# Side-chain changes in a nanobody against an Arabidopsis pectinesterase inhibitor domain

Target, an Arabidopsis pectinesterase inhibitor domain-containing protein: MQGLVNMVYQQTERLGYNNLEMFKGLDRTENYSKLKKYYRSCVKEYELSNKAIEEAKGFASSKAYRSASEAASRAFGSVFVCEAYLEGSKTPGYVTTRNWWFERMCDIDKIFTDLLISTKF

Starting nanobody (VHH): ELQLVESGGGLVQAGGSLTVSCAASGSTSNVYLMGWSRQAPGKERELVAEISTQGVTNYADTVKGRFTISRDNAKNTLYLQMNSLKPEDTAMYYCAALLYDYDIREKYYYWGQGTQVTVSG

Predicted starting complex, target first:
């Protein structure tokens, strides 16, 4: 279980950095001021999310699973806010799809981490 | 179980200032985004301003530079400082919060009852 948790955090981290670069590129090239502002806000949220994933990975590696779960929740919250910024906009489908996958990966990280916390009921 | 109660609305002359507030009570730990929307008679509700739990803000173009959203985490209170008010700012102002329920993997919004802002002149 620990090795699997480490692997999913590593995959989440890679996707988070790739998506951050995508949003930076979108912010640079978008001409519609409302959508550009949301891309810029998503850059900020992804910077926060990526930092929280790094913290969660570190906590999970040291078996501080409750702290890891809390950090994974913060990462999810930031990308969830980015989803809300993009909701109702004419955002390209690949952008929403990549954001959705990263959001799912943050949720998966939390689920696997929480399994290591919860051993009794 | 989250409750949002707006206050601070009233009548103000054009060019004046007003602060509306939104007190949040109950379960606030899974709130990721809060904001203000407004609805004038016969018009659609529009987003005015929003702030994430990480402090990232967005404003509608119609209020940018005149309105400031802020949050007092100690009091669980959201504020909207409205300066240089115009008659077209007349509306019912609603506080909203975006939450995520990890148990059912669903998002939902809570809305307050609204507070009336009327700008004369």
């Amino acid at each position: 279980m620990q090795g699997l948790v480490n692997m999913v955090y590593q995959q989440t981290e890679r996707l988070g950095y790739n998506n951050l670069e995508m949003f930076k590129g979108l912010d640079r090239t978008e001409n519609y001021s409302k959508l550009k502002k949301y891309y810029r806000s998503c850059v900020k949220e992804y910077e926060l999310s990526n930092k929280a994933i790094e913290e969660a990975k570190g906590f999970a590696s040291s078996k501080a699973y409750r702290s890891a779960s809390e950090a994974a929740s913060r990462a999810f919250g930031s990308v969830f806010v980015c989803e809300a910024y993009l909701e109702g906009s004419k955002t390209p489908g690949y952008v929403t799809t990549r954001n959705w996958w990263f959001e799912r990966m943050c949720d998966i990280d939390k689920i696997f981490t929480d399994l290591l916390i919860s051993t009794k009921f | 179980e989250l409750q949002l109660v707006e206050s601070g609305g009233g009548l103000v002359q054009a060019g004046g200032s007003l602060t509306v507030s939104c007190a949040a009570s109950g379960s606030t730990s899974n709130v990721y985004l809060m904001g203000w929307s407004r609805q004038a008679p016969g018009k659609e509700r529009e987003l005015v301003a929003e702030i994430s739990t990480q402090g990232v803000t967005n404003y509608a173009d119609t209020v940018k530079g005149r309105f400031t959203i802020s949050r007092d985490n100690a009091k669980n209170t959201l504020y909207l400082q409205m300066n240089s008010l115009k008659p077209e700012d007349t509306a019912m102002y609603y506080c909203a919060a975006l939450l995520y329920d990890y148990d059912i993997r669903e998002k939902y919004y809570y809305w307050g009852q609204g507070t009336q802002v009327t700008v004369s002149g």

The site lay on the target's helices. The nanobody's CDR2 ran along a largely polar stretch of target residues K37, Y38, S41, K44, E45 and L48, and also reached V81 and Y85. CDR1 sat over the target's G77, F80 and V81. CDR3 covered the target's F76 and F80 and extended to its charged E83, E87, D107 and K110. Numbering is sequential along each chain and follows no antibody scheme.

All structures and binding effects here were computed, so however plausible, they are predictions rather than measurements. Each variant was built on and compared with the reference, meaning the best design up to that point.

## 1. L33Y + K107I

The predicted effect of L33Y + K107I was strongly negative. In the starting binder, L33 touched target V81, while K107 lay against target F80 and formed salt bridges with E83 and E87. The variant could not be placed reliably. Isoleucine cannot form salt bridges and tyrosine may have crowded V81, so either change could have been responsible.

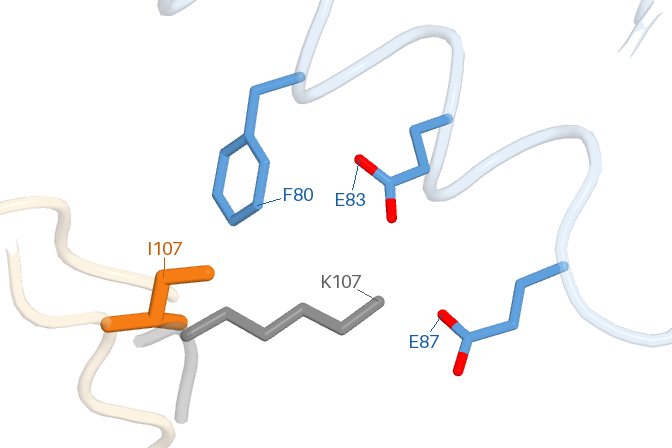
K107I laid onto the earlier pose near target F80, E83 and E87, with the old side chain gray, the new one orange and target residues blue. Throughout, dashed lines are the polar contacts of just the one model drawn; the discussion ignores those that don't recur across predictions.

## 2. Y102F

Y102F had a positive predicted effect and became the reference. This CDR3 ring rested against target F76 and K110 both before and after. Since only the hydroxyl was removed, a reasonable inference is that the ring did the useful work, while the polar group cost something to bury.

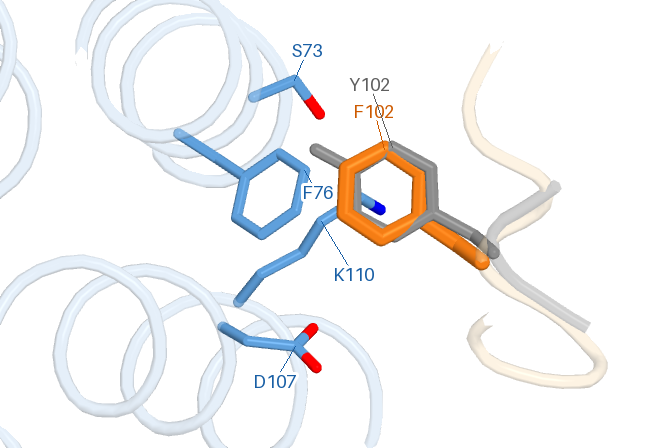
Y102F beside target S73, F76, D107 and K110.

## 3. Q54H

For Q54H, the predicted effect was negative, and glutamine stayed. Histidine preserved this CDR2 position's contact with target L48 and added a hydrogen bond to target S78. The contacts do not explain the decline, a reminder that an extra hydrogen bond need not improve a design.

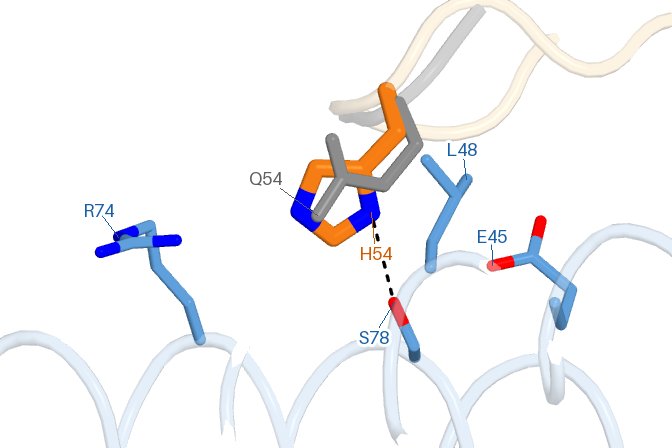
Q54H among target E45, L48, R74 and S78.

## 4. N58G + F102N

Combining N58G + F102N produced a large negative predicted effect. Binder N58 had touched target K37 and Y38 and hydrogen-bonded to S41, while binder F102 had covered target F76 and K110. No dependable pose emerged. Glycine removes a side chain and asparagine replaces a hydrophobic ring with a small amide, so both loops may have lost their footing.

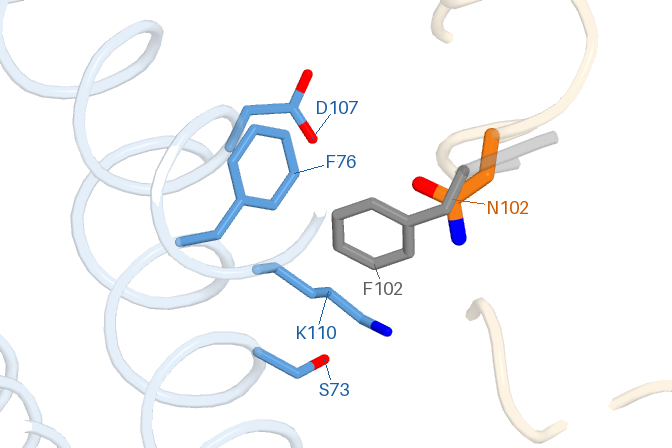
F102N with target S73, F76, D107 and K110.

## 5. E50L + S52H

E50L + S52H came out strongly negative in the prediction. In the reference CDR2, E50 leaned on target Y85, and S52 hydrogen-bonded to target E45 while touching V81. The variant's placement was uncertain. Histidine may have been too large for the serine's space, though losing the glutamate could also have mattered.

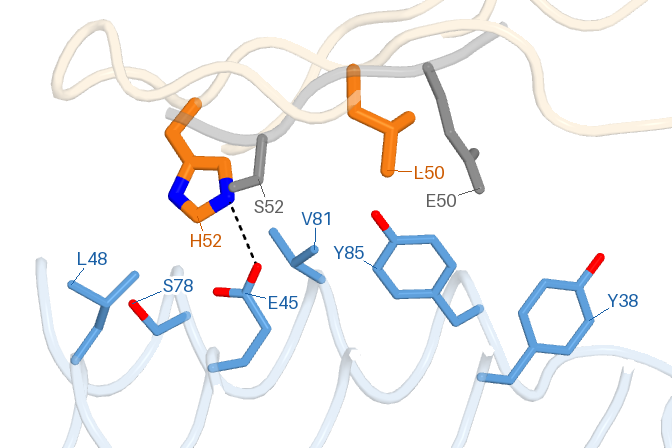
E50L + S52H near target Y38, E45, L48, S78, V81 and Y85.

## 6. Y32V

The predicted effect of Y32V was negative. The CDR1 tyrosine had lain across target G77 and F80, whereas valine touched F80 and V81. Binder K107 also lost its salt bridge to target E83. A glycine leaves a shallow hollow on a helix, which a flat ring probably covered better than a short, branched side chain.

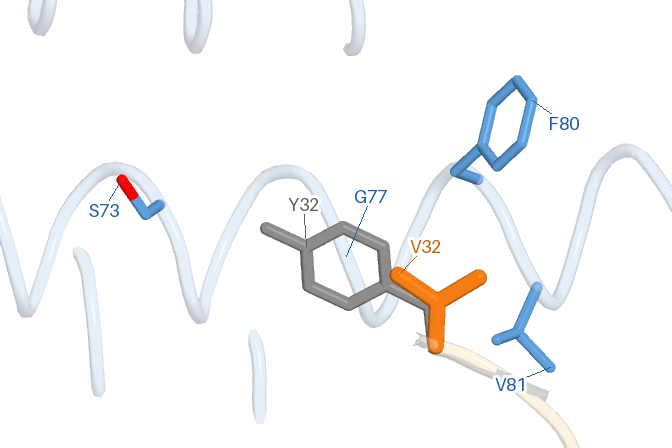
Y32V facing target S73, G77, F80 and V81.

## 7. L33I + V56L

With L33I + V56L, the predicted effect was strongly negative. Binder position 33 still met target V81. At binder position 56, however, valine had spanned target S41, K44 and E45, and leucine reached only K44. The hydrogen bond from binder S52 to target E45 disappeared too. This suggests a disturbed CDR2, although neither change was tested alone.

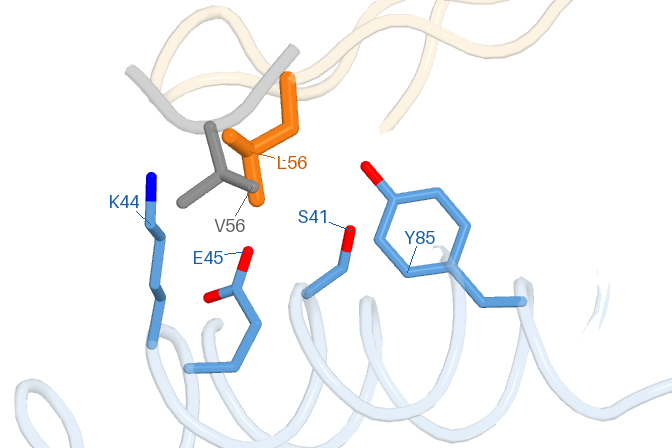
V56L alongside target S41, K44, E45 and Y85.

## 8. Q54R + Y100V

Q54R + Y100V had a large negative predicted effect. Binder Q54 had contacted target L48, and binder Y100 had rested on target F76 and F80. The variant gave no trustworthy arrangement to inspect. Valine probably could not span those aromatic rings, and the long, charged arginine may have added its own penalty.

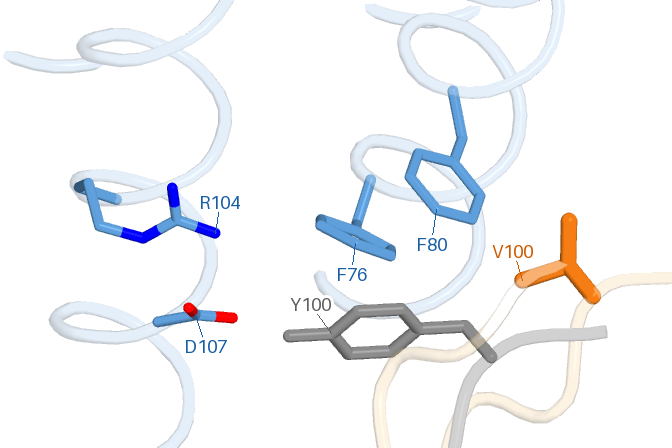
Y100V with target F76, F80, R104 and D107.

## 9. Y100A + R105H

The prediction for Y100A + R105H was strongly negative. Alanine kept contact with target F80 but lost F76. Binder R105 had lain against target D107 and I111, forming a salt bridge with the aspartate, whereas histidine made no lasting contact. Both replacements apparently lacked the necessary reach, and histidine is also mostly uncharged at neutral pH.

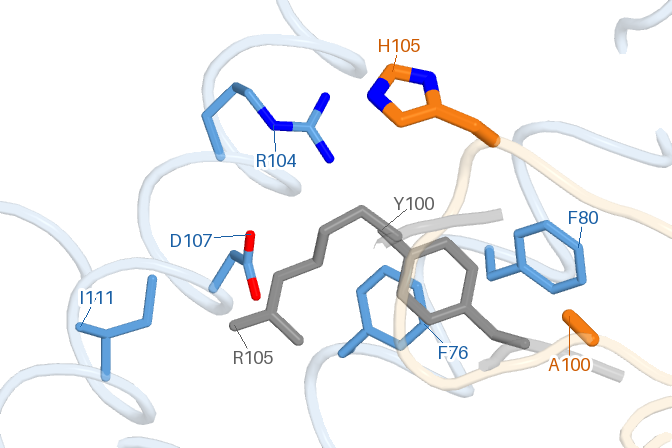
Y100A + R105H near target F76, F80, R104, D107 and I111.

## 10. Y32H + S52L

For Y32H + S52L, the predicted effect was large and negative. The reference had placed Y32 over target G77 and F80, and S52 against target E45 and V81, but the variant's contacts could not be assigned. Histidine offers a smaller, more polar ring, while leucine adds bulk and cannot reproduce the serine's hydrogen bond to E45. Either could have hurt.

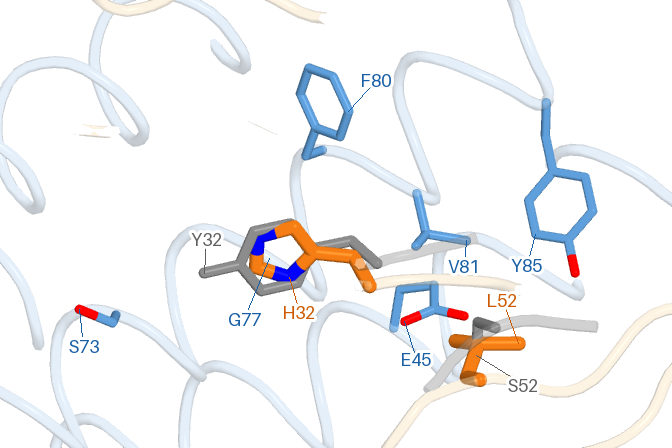
Y32H + S52L among target E45, S73, G77, F80, V81 and Y85.

## 11. S52L + R105F

S52L + R105F gave a strongly negative predicted effect, with no reliable pose. The changes removed the hydroxyl that bonded to target E45 and the positive charge that paired with target D107. Hydrophobic groups are generally poor partners for carboxylates. Every variant that enlarged binder S52 fared badly, but each also carried another change.

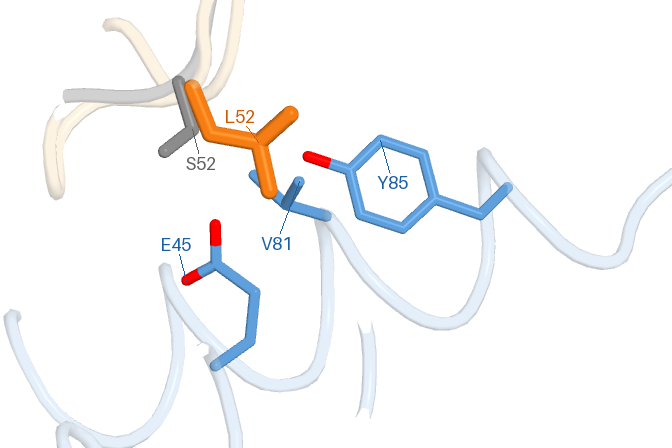
S52L laid onto the earlier pose beside target E45, V81 and Y85.

## 12. K107R

The predicted effect of K107R was roughly neutral, so the reference kept lysine. Arginine retained the contact with target F80 and the salt bridge to E87, but not the one to E83. A long, positively charged side chain seemed sufficient here, even without the E83 pairing.

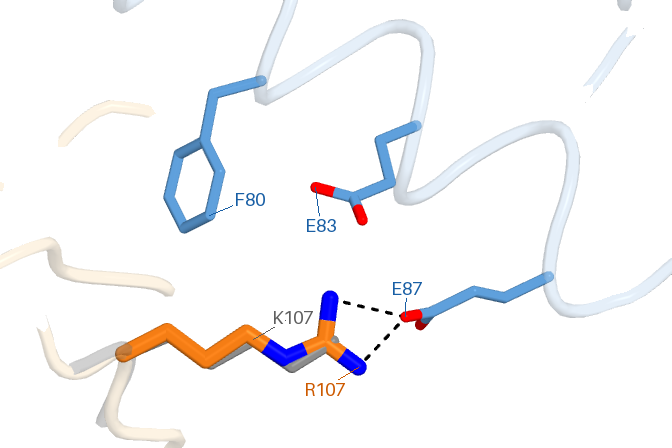
K107R next to target F80, E83 and E87.

## 13. Y32T + Y100F

Y32T + Y100F was negative in its predicted effect. Binder F100 touched target F76 and F80 just as tyrosine had, while binder T32 kept target F80 but lost G77. The resemblance to Y32V points toward the missing ring at position 32, although a cost from Y100F cannot be excluded.

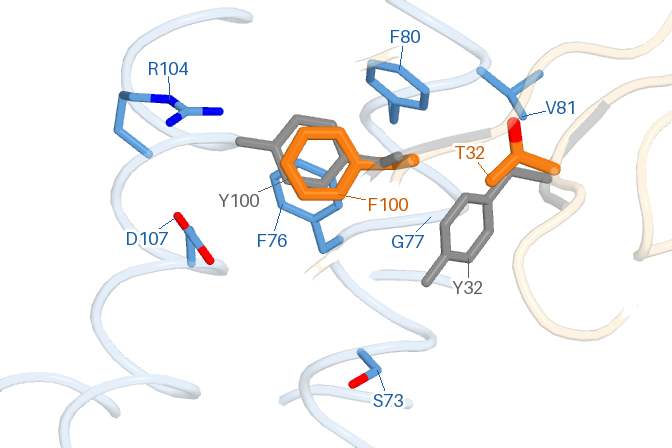
Y32T + Y100F with target S73, F76, G77, F80, V81, R104 and D107.

## 14. V56I + L99R

V56I + L99R had a positive predicted effect, and both changes entered the reference. Isoleucine kept valine's contacts with target S41, K44 and E45 and extended to L48. Binder position 99 only grazed target F80 as either leucine or arginine. Elsewhere, binder Y32 gained a hydrogen bond to target S73. Fuller packing might have helped, as might an indirect effect of arginine on CDR3, but this pair could not separate them.

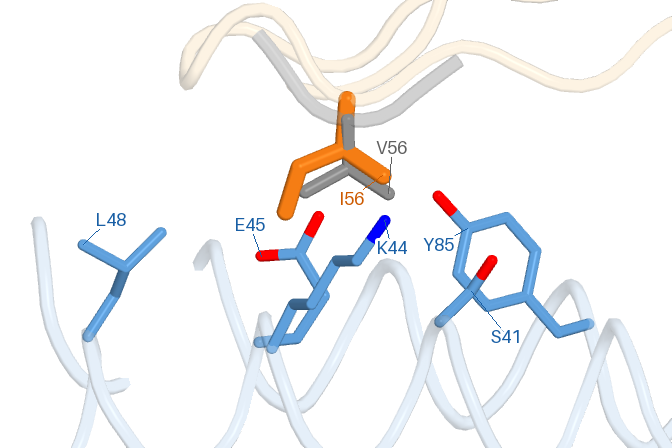
V56I beside target S41, K44, E45, L48 and Y85.

## 15. Y32F + E106K

The predicted effect of Y32F + E106K was positive, making this variant the reference. Phenylalanine still covered target G77 and F80, while giving up tyrosine's hydrogen bonding to S73 and its contact with F76. Binder position 106 had no persistent target contact before or after. The contacts leave the gain unexplained, though the charge reversal may have suited the acidic target residues around CDR3.

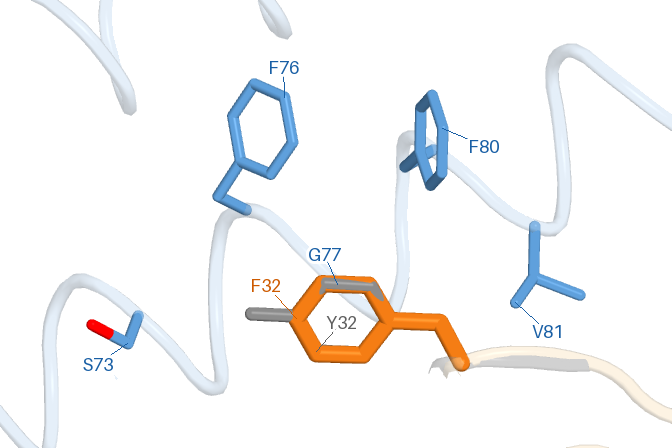
Y32F facing target S73, F76, G77, F80 and V81.

## 16. I56Y + R105E

I56Y + R105E produced a large negative predicted effect. Binder R105 had rested against target D107 and I111. Glutamate found a salt bridge with target R104 but put negative charge close to D107.

Binder I56 had touched target K44, E45 and L48 in this reference, whereas tyrosine met S41 and K44. Binder S52 lost its hydrogen bond to target E45, and binder N58 left target Y38, although binder Q54 gained hydrogen bonds to target S78 and the R74 backbone. Charge repulsion and a displaced CDR2 plausibly outweighed the new interactions.

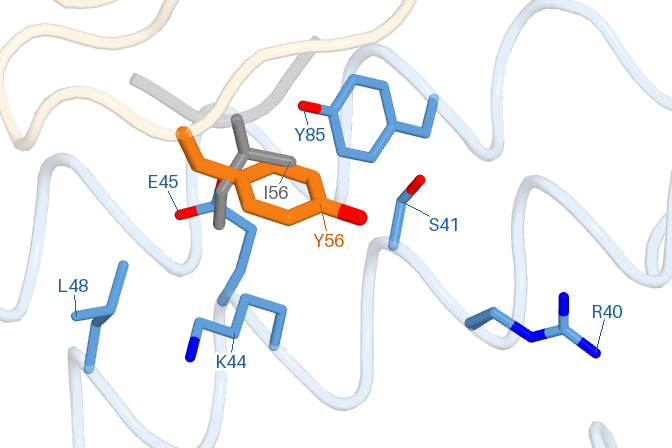
I56Y among target R40, S41, K44, E45, L48 and Y85.

## 17. I56V

For I56V, the predicted effect was about neutral, and isoleucine stayed. Valine kept target K44 and E45 and traded L48 for S41. Binder Q54 gained a hydrogen bond to target S78, while binder N58 lost contact with target Y38. Since reverting made little difference, the gain in variant 14 may have owed more to L99R, though the background had since changed.

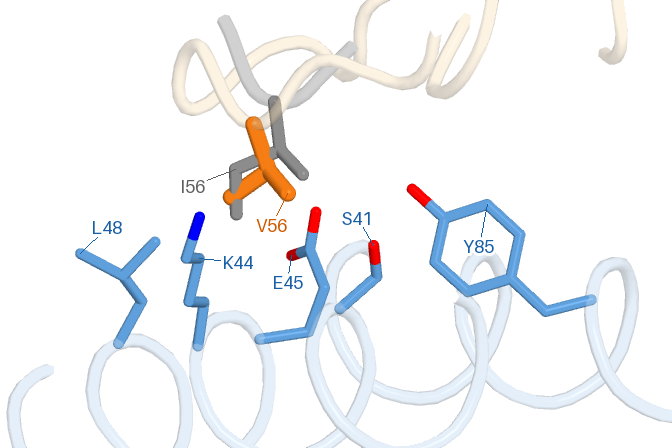
I56V with target S41, K44, E45, L48 and Y85.

## 18. I56L + F102L

The predicted effect of I56L + F102L was strongly negative. Binder L56 kept isoleucine's contacts with target K44, E45 and L48. Binder F102 had reached target S73, F76 and K110, but leucine met only F76. Binder R105 also left target D107 and I111, and binder N58 left target Y38, while binder Q54 gained a hydrogen bond to target S78. Losing the ring may have loosened CDR3, but leucine at 56 also featured in variant 7 and remains a suspect.

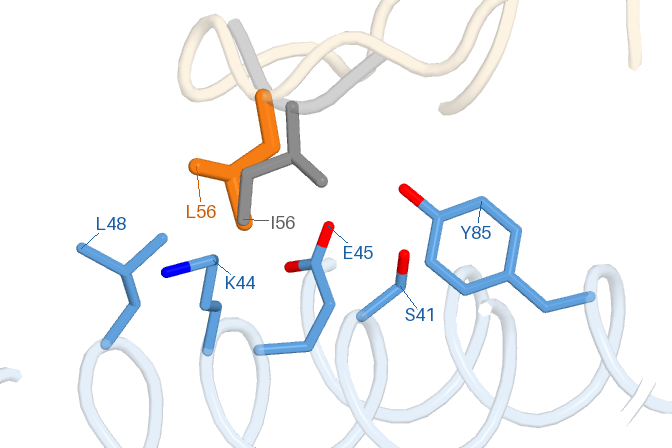
I56L alongside target S41, K44, E45, L48 and Y85.

## The best design and what the target wants

Variant 15 ranked best, carrying Y32F + V56I + L99R + Y102F + E106K. Relative to the start, the combined predicted effect was strongly positive, and the interface was modelled with confidence.

Final nanobody: ELQLVESGGGLVQAGGSLTVSCAASGSTSNVFLMGWSRQAPGKERELVAEISTQGITNYADTVKGRFTISRDNAKNTLYLQMNSLKPEDTAMYYCAALRYDFDIRKKYYYWGQGTQVTVSG

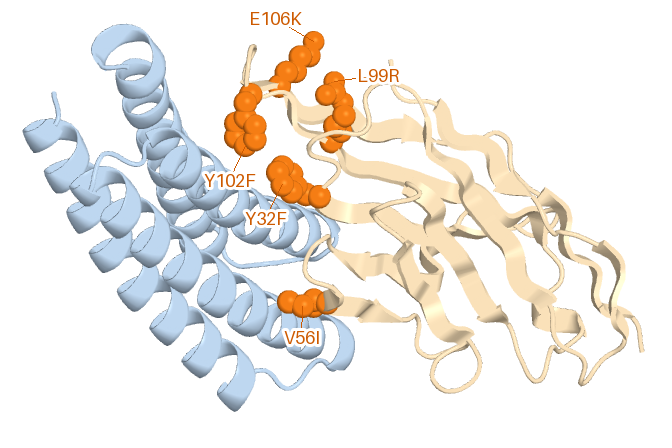
The whole final complex, with the target pale blue, the binder pale orange and side chains that differ from the start as orange spheres.

The predictions favor aromatic rings at binder positions 32, 100 and 102, covering the target's F76, G77 and F80. Phenylalanine outranked tyrosine at 102 in a direct comparison, while its advantage at 32 cannot be separated from E106K. At the acidic rim, they favor long, positive side chains: arginine at binder position 105 near target D107, and lysine or arginine at binder position 107 near target E87. Binder R99 and K106 belonged to improved pairs despite making little or no contact.

In CDR2, the predictions favor keeping the small S52 hydrogen-bonded to target E45, N58 against target Y38 and S41, and a beta-branched valine or isoleucine at 56. They argue against histidine at 54 and against trading the interface rings for small or aliphatic side chains. On the weaker evidence of paired changes, they also discourage replacing binder L33 or E50, enlarging position 52, putting leucine or tyrosine at 56, and removing the positive charge at 105 or 107.